# Engineering an antibody against ribosomal protein uS11

A methionine, its side chain flexible and hydrophobic, sits beside a phenylalanine on a short helix of uS11, a small ribosomal subunit protein from Korarchaeum cryptofilum. This protein is our target, and the binder is an antibody Fv. All structures and binding effects described here are calculated, and only experiments could confirm them.

Target sequence: MSTERKGKIGVAHIYSSFNDTIVHITDITGAETLARYSGGMFVDADRLEGSPYAALKAAMAAAKEAQRKGITHLIVKVRAPGGIKSRIPGPGATAAIRGLSRSQLTLIRVEDVTPIPHDGCRRPHGRRGRRV

Starting design: VH: EVQLVQSGAEVKKPGESLKISCKGSGYTFTKYWIGWVRQMPGKGLEWMGIIDPKGSSTRYSPSFQGQVTISADKSISTAYLQWSSLKASDTAMYYCARGLDPTKSGNALAYWGQGTLVTVSS VL: QSVLTQPPSVSGAPGQRVTISCTGSSSNIGAGLNVHWYQQLPGTAPKLLIYGNNKRPSGVPDRFSGSKSGTSASLAITGLQSEDEADYYCQSYDLSLEARVFGGGTKLTVL

Residues are numbered sequentially along each chain, without a standard antibody scheme. Binder residues are labelled heavy-chain or light-chain, and each mutant is built on the best design so far.

## Mutant 1: heavy-chain S105→Q/N107→Q and light-chain N34→H

Two polar residues in CDR-H3 lengthen to glutamine, and an asparagine in CDR-L1 becomes histidine. Their original contacts are unknown, because the starting design cannot be placed reliably on the target.

Versus the starting design, this mutant is predicted to bind worse. Its placement is also uncertain, so contacts offer no explanation, and the changes are dropped.

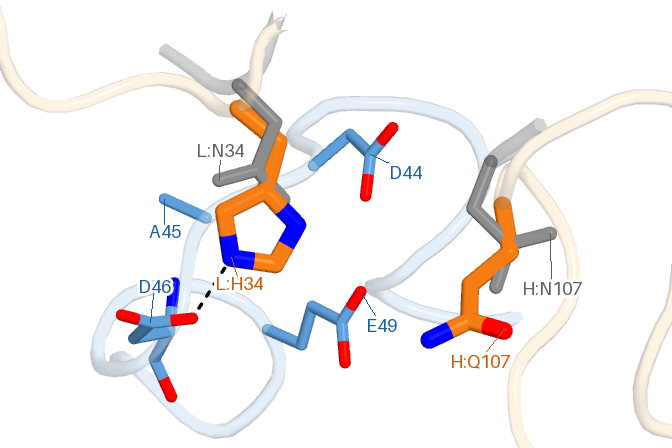
Light-chain N34→H and heavy-chain N107→Q, with old side chains in gray, new ones in orange, and target D44, A45, D46 and E49 in blue. In every panel, a dashed line is a polar contact in that particular model; the discussion ignores those that don't recur across predictions.

## Mutant 2: light-chain G32→V

A branched valine replaces a CDR-L1 glycine whose contacts are likewise unknown.

In silico, the change should lower affinity for the target, and it is discarded. No dependable binding geometry emerges. Glycine permits backbone angles that valine disfavors, so loop strain is one possible cause.

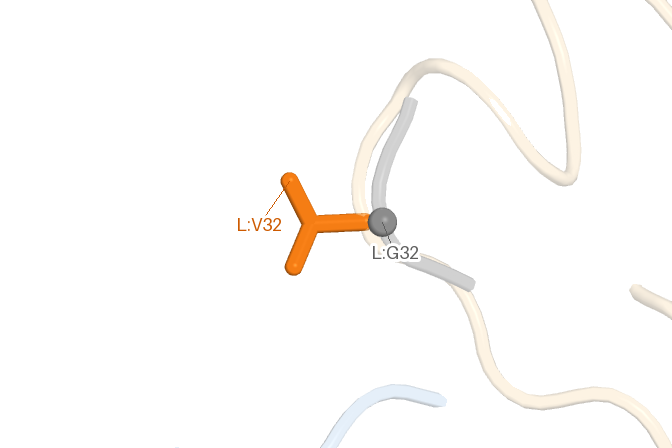
Light-chain G32→V, with no target residue close enough to draw.

## Mutant 3: heavy-chain K54→F

A charged lysine in CDR-H2, with no established partner, gives way to an aromatic ring.

The bottom line is improved predicted binding, and the change is kept. The complex now has a credible arrangement, with the phenylalanine against target strand residues H24 and R36. A ring can lie along histidine and arginine side chains, whereas lysine may be repelled by the arginine's charge.

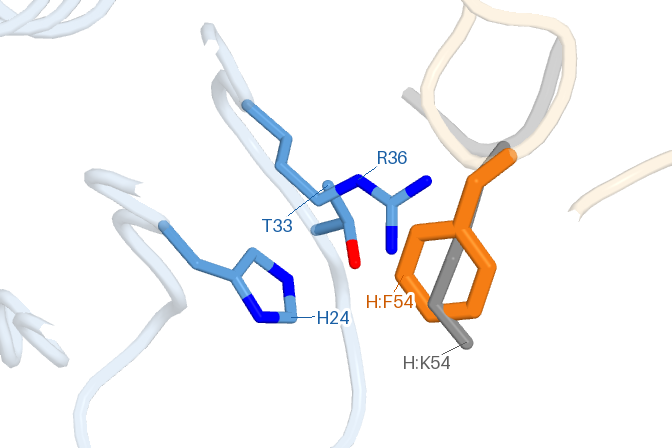
Heavy-chain K54→F with target H24, T33 and R36.

## Mutant 4: heavy-chain S57→D

This CDR-H2 serine hydrogen-bonds to the backbone of target R36 and rests against target Y37. Aspartate puts a negative charge in its place.

Carrying this change, the modelled complex appears far less stable than the best design so far. The binder no longer has a clear placement. Aspartate cannot donate a hydrogen bond as the hydroxyl can, and nearby target E65 may repel it. Serine stays.

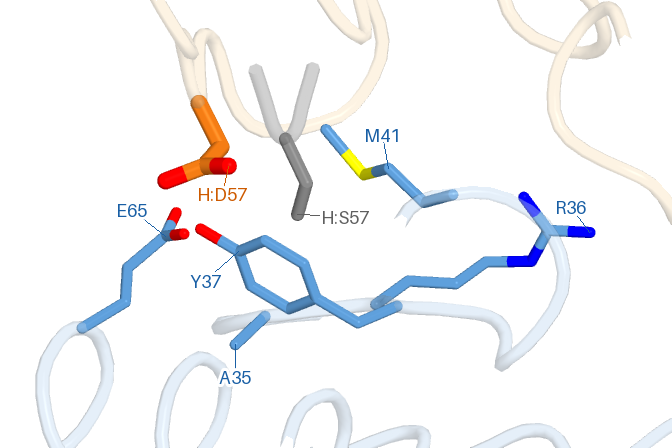
Heavy-chain S57→D with target A35, R36, Y37, M41 and E65.

## Mutant 5: heavy-chain S57→I

The same serine, in contact with target R36 and Y37, now becomes a hydrophobic isoleucine.

In the prediction, this mutant looks like a much worse binder than the best design so far, and it is rejected. Again the binding geometry is unresolved. Together, the two replacements suggest that the position needs a small hydrogen-bond donor.

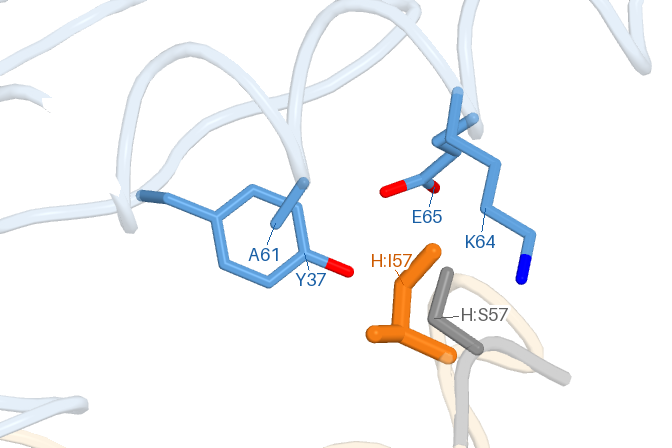
Heavy-chain S57→I with target Y37, A61, K64 and E65, the old binder overlaid on the new pose.

## Mutant 6: light-chain Y93→N

The CDR-L3 tyrosine lies against target F42 and V43 and hydrogen-bonds to the F42 backbone. Asparagine is also polar, but much smaller.

With this change, the binder is predicted to hold the target more firmly, and the asparagine is carried forward. It contacts target V43 and D44 and bonds to the D44 backbone. Elsewhere, heavy-chain S57 gains a hydrogen bond to target E65, while some packing against target M41 and A45 disappears. Removing the ring may let the binder settle more comfortably against the target loop.

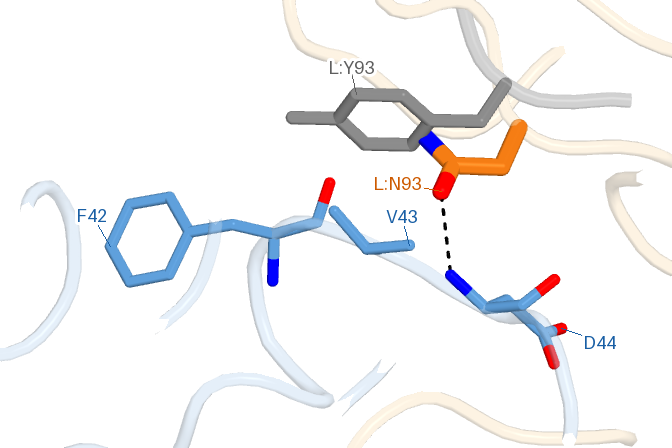
Light-chain Y93→N with target F42, V43 and D44.

## Mutant 7: heavy-chain W33→F/F54→L and light-chain L33→N

Heavy-chain W33, in CDR-H1, rests on target M41, and heavy-chain F54 now covers target T33 and R36. Light-chain L33, in CDR-L1, only grazes target V43, D44, A45 and L48.

Versus the best design so far, the triple mutant is computed to bind worse and is set aside. Heavy-chain F33 still meets target M41, but heavy-chain L54 retains only target R36. Light-chain N33 bonds to the target D44 backbone, while light-chain N93 switches to that of target F42. Reduced packing by the leucine could be responsible, but the three effects cannot be separated.

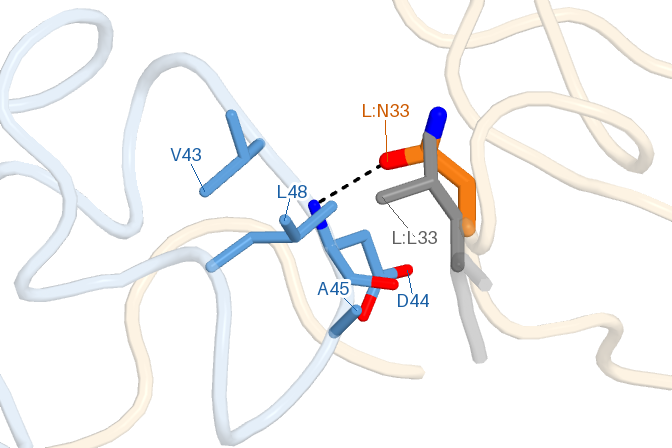
Light-chain L33→N with target V43, D44, A45 and L48.

## Mutant 8: light-chain N93→M

Methionine replaces the asparagine that touches target V43 and D44 and bonds to the D44 backbone.

In silico, this change should leave affinity about the same, so asparagine remains. Methionine lies along target F42, V43 and D44 without that hydrogen bond. Since both residues serve, their advantage over tyrosine probably comes from shedding its rigid bulk.

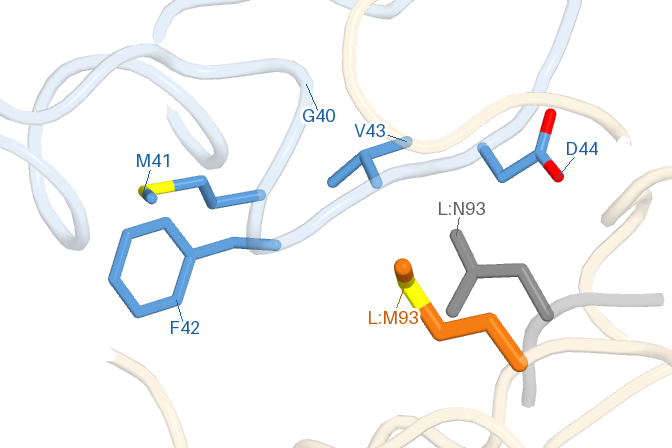
Light-chain N93→M with target G40, M41, F42, V43 and D44.

## Mutant 9: light-chain L95→W

This CDR-L3 leucine makes only glancing contact with target F42, V43 and Y53. Tryptophan is considerably larger.

The bottom line is much poorer predicted binding, and leucine is retained. The mutant cannot be positioned with confidence. The indole may be too large for the space, despite its hydrophobic neighbors.

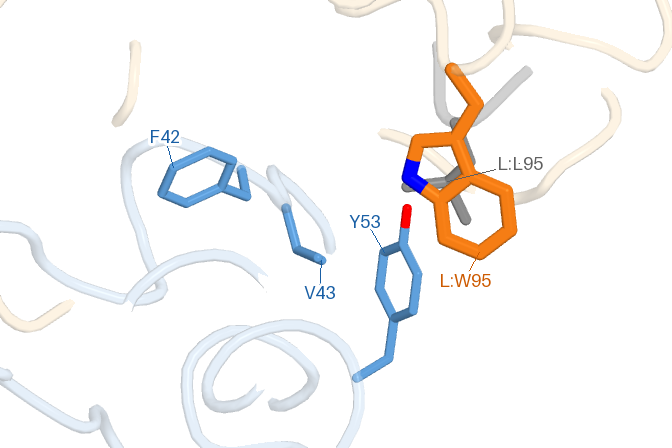
Light-chain L95→W with target F42, V43 and Y53.

## Mutant 10: heavy-chain W33→Y/F54→G and light-chain N34→F

Heavy-chain W33 contacts target M41, and heavy-chain F54 contacts target T33 and R36. Light-chain N34 sits against target D44, hydrogen-bonding through both backbone and side chain.

Carrying these changes, the modelled complex appears far less stable than the best design so far, and none is kept. Heavy-chain Y33 adds hydrogen bonds to target S38 and the M41 backbone, but heavy-chain G54 scarcely reaches target R36. Light-chain F34 keeps the backbone bond, loses the side-chain bond, and lies against target D44, A45 and D46. Removing one ring and placing another among acidic residues could each be costly.

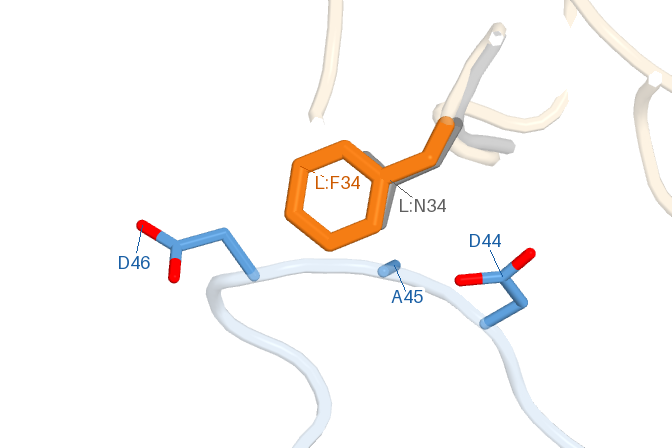
Light-chain N34→F with target D44, A45 and D46, the old binder overlaid on the new pose.

## Mutant 11: heavy-chain W33→F/A108→S and light-chain L33→Q

Heavy-chain W33 leans on target M41, while heavy-chain A108, in CDR-H3, has no lasting target contact. Light-chain L33 brushes the target loop around D44.

This mutant looks like a better binder in the prediction, and all three changes are adopted. Heavy-chain F33 preserves the methionine contact, heavy-chain S108 finds no steady partner, and light-chain Q33 bonds to the target D44 backbone. An amide plausibly suits that backbone better than leucine does. However, mutant 7 has a similar bond and the same heavy-chain F33 yet fares worse, so neither feature guarantees a gain.

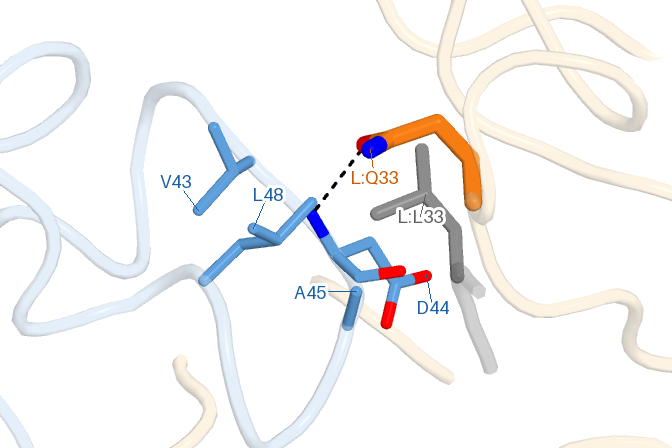
Light-chain L33→Q with target V43, D44, A45 and L48.

## Mutant 12: heavy-chain R59→S

This CDR-H2 arginine stretches across target M41 and F42 and hydrogen-bonds to the M41 backbone.

With serine in its place, the binder is expected to hold the target less firmly, so arginine stays. Serine hardly reaches target M41, and heavy-chain K104 loses its salt bridges to target D46 and E49. The arginine's length probably matters for covering the short helix.

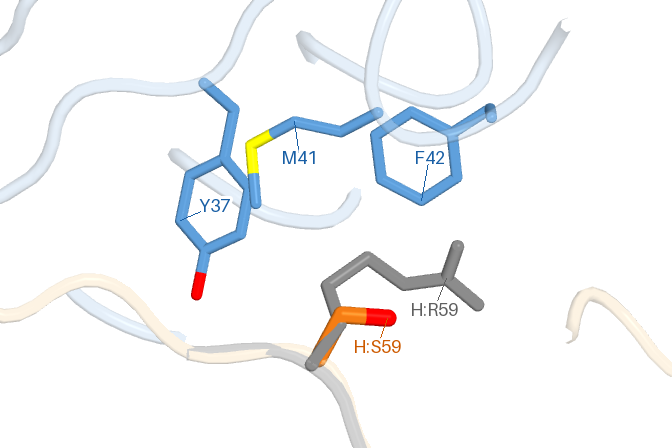
Heavy-chain R59→S with target Y37, M41 and F42.

## Mutant 13: light-chain Q33→F

Phenylalanine replaces the glutamine that bonds to the backbone of target D44.

Versus the best design so far, this mutant is predicted to bind far worse and is dropped. The ring contacts target V43, D44 and A45 but cannot make the hydrogen bond. Heavy-chain S57, T58 and R59 also lose hydrogen bonds, suggesting that the added bulk shifts the whole binder.

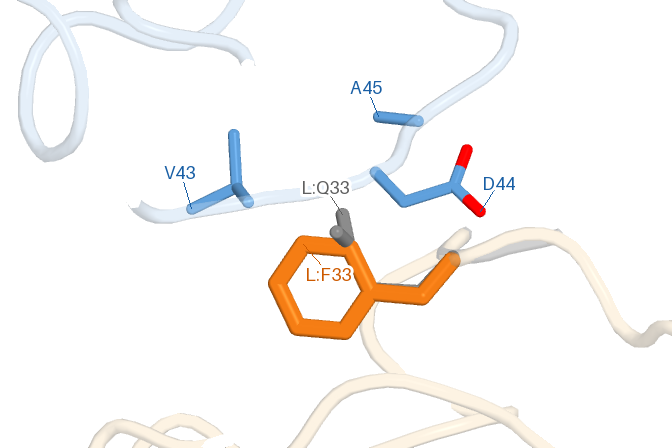
Light-chain Q33→F with target V43, D44 and A45, the old binder overlaid on the new pose.

## Mutant 14: heavy-chain G55→H

Histidine replaces a CDR-H2 glycine that only skims target T33, E65 and K69.

In silico, the change should not appreciably alter affinity, and glycine is retained. Histidine lies against target R36, but heavy-chain D52 loses its salt bridge to that arginine, and heavy-chain F54 loses its packing. Heavy-chain S105 meanwhile gains bonds to the backbone of target G40 and M41. Gains and losses seem to cancel.

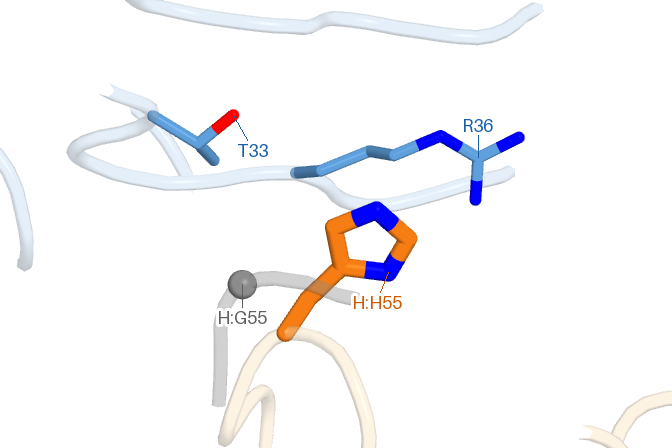
Heavy-chain G55→H with target T33 and R36.

## Mutant 15: heavy-chain S56→G

This CDR-H2 serine has only marginal contact with target E65, and glycine removes its side chain.

The bottom line is slightly improved predicted binding, and the change is kept. Glycine makes no persistent contact, but heavy-chain I50 now meets target M41. Extra backbone freedom may let the loop adjust a little.

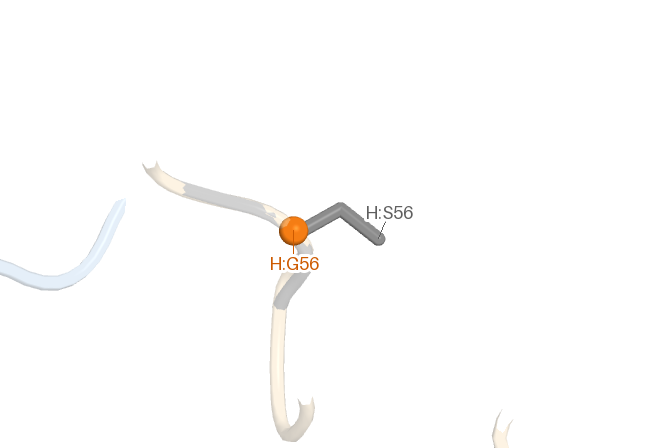
Heavy-chain S56→G, with no target residue close enough to draw.

## The resulting design

Mutant 15 is the best design overall and is predicted to bind far better than the start. It carries heavy-chain W33→F/K54→F/S56→G/A108→S and light-chain L33→Q/Y93→N.

Final design: VH: EVQLVQSGAEVKKPGESLKISCKGSGYTFTKYFIGWVRQMPGKGLEWMGIIDPFGGSTRYSPSFQGQVTISADKSISTAYLQWSSLKASDTAMYYCARGLDPTKSGNSLAYWGQGTLVTVSS VL: QSVLTQPPSVSGAPGQRVTISCTGSSSNIGAGQNVHWYQQLPGTAPKLLIYGNNKRPSGVPDRFSGSKSGTSASLAITGLQSEDEADYYCQSNDLSLEARVFGGGTKLTVL

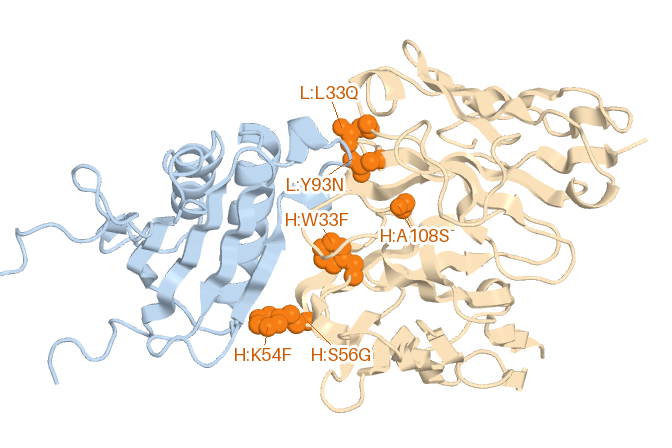
The whole final complex, with the target in pale blue, the binder in pale orange, and side chains that differ from the start as orange spheres.

## What this target wants from a binder

At target M41 and F42, the predictions favor hydrophobic or long side chains: heavy-chain F33 and I50 meet the methionine, and heavy-chain R59 spans both residues. Around target R36 and Y37, they favor a ring at heavy-chain 54 and a small hydroxyl at heavy-chain 57, supported by a salt bridge from heavy-chain D52 and a backbone bond from heavy-chain T58.

Around target D44, the favored partners are polar, with light-chain Q33, N34 and H36 supplying hydrogen bonds. Light-chain 93 accepts asparagine or methionine in preference to tyrosine. Light-chain E98 pairs with target K57, and light-chain R100 bonds to the target G40 backbone, although neither is varied here.

The predictions argue against aspartate or isoleucine at heavy-chain 57, shortening heavy-chain R59 to serine, and large rings at light-chain 33 or 95. A side chain that only grazes this target does not necessarily have room to grow.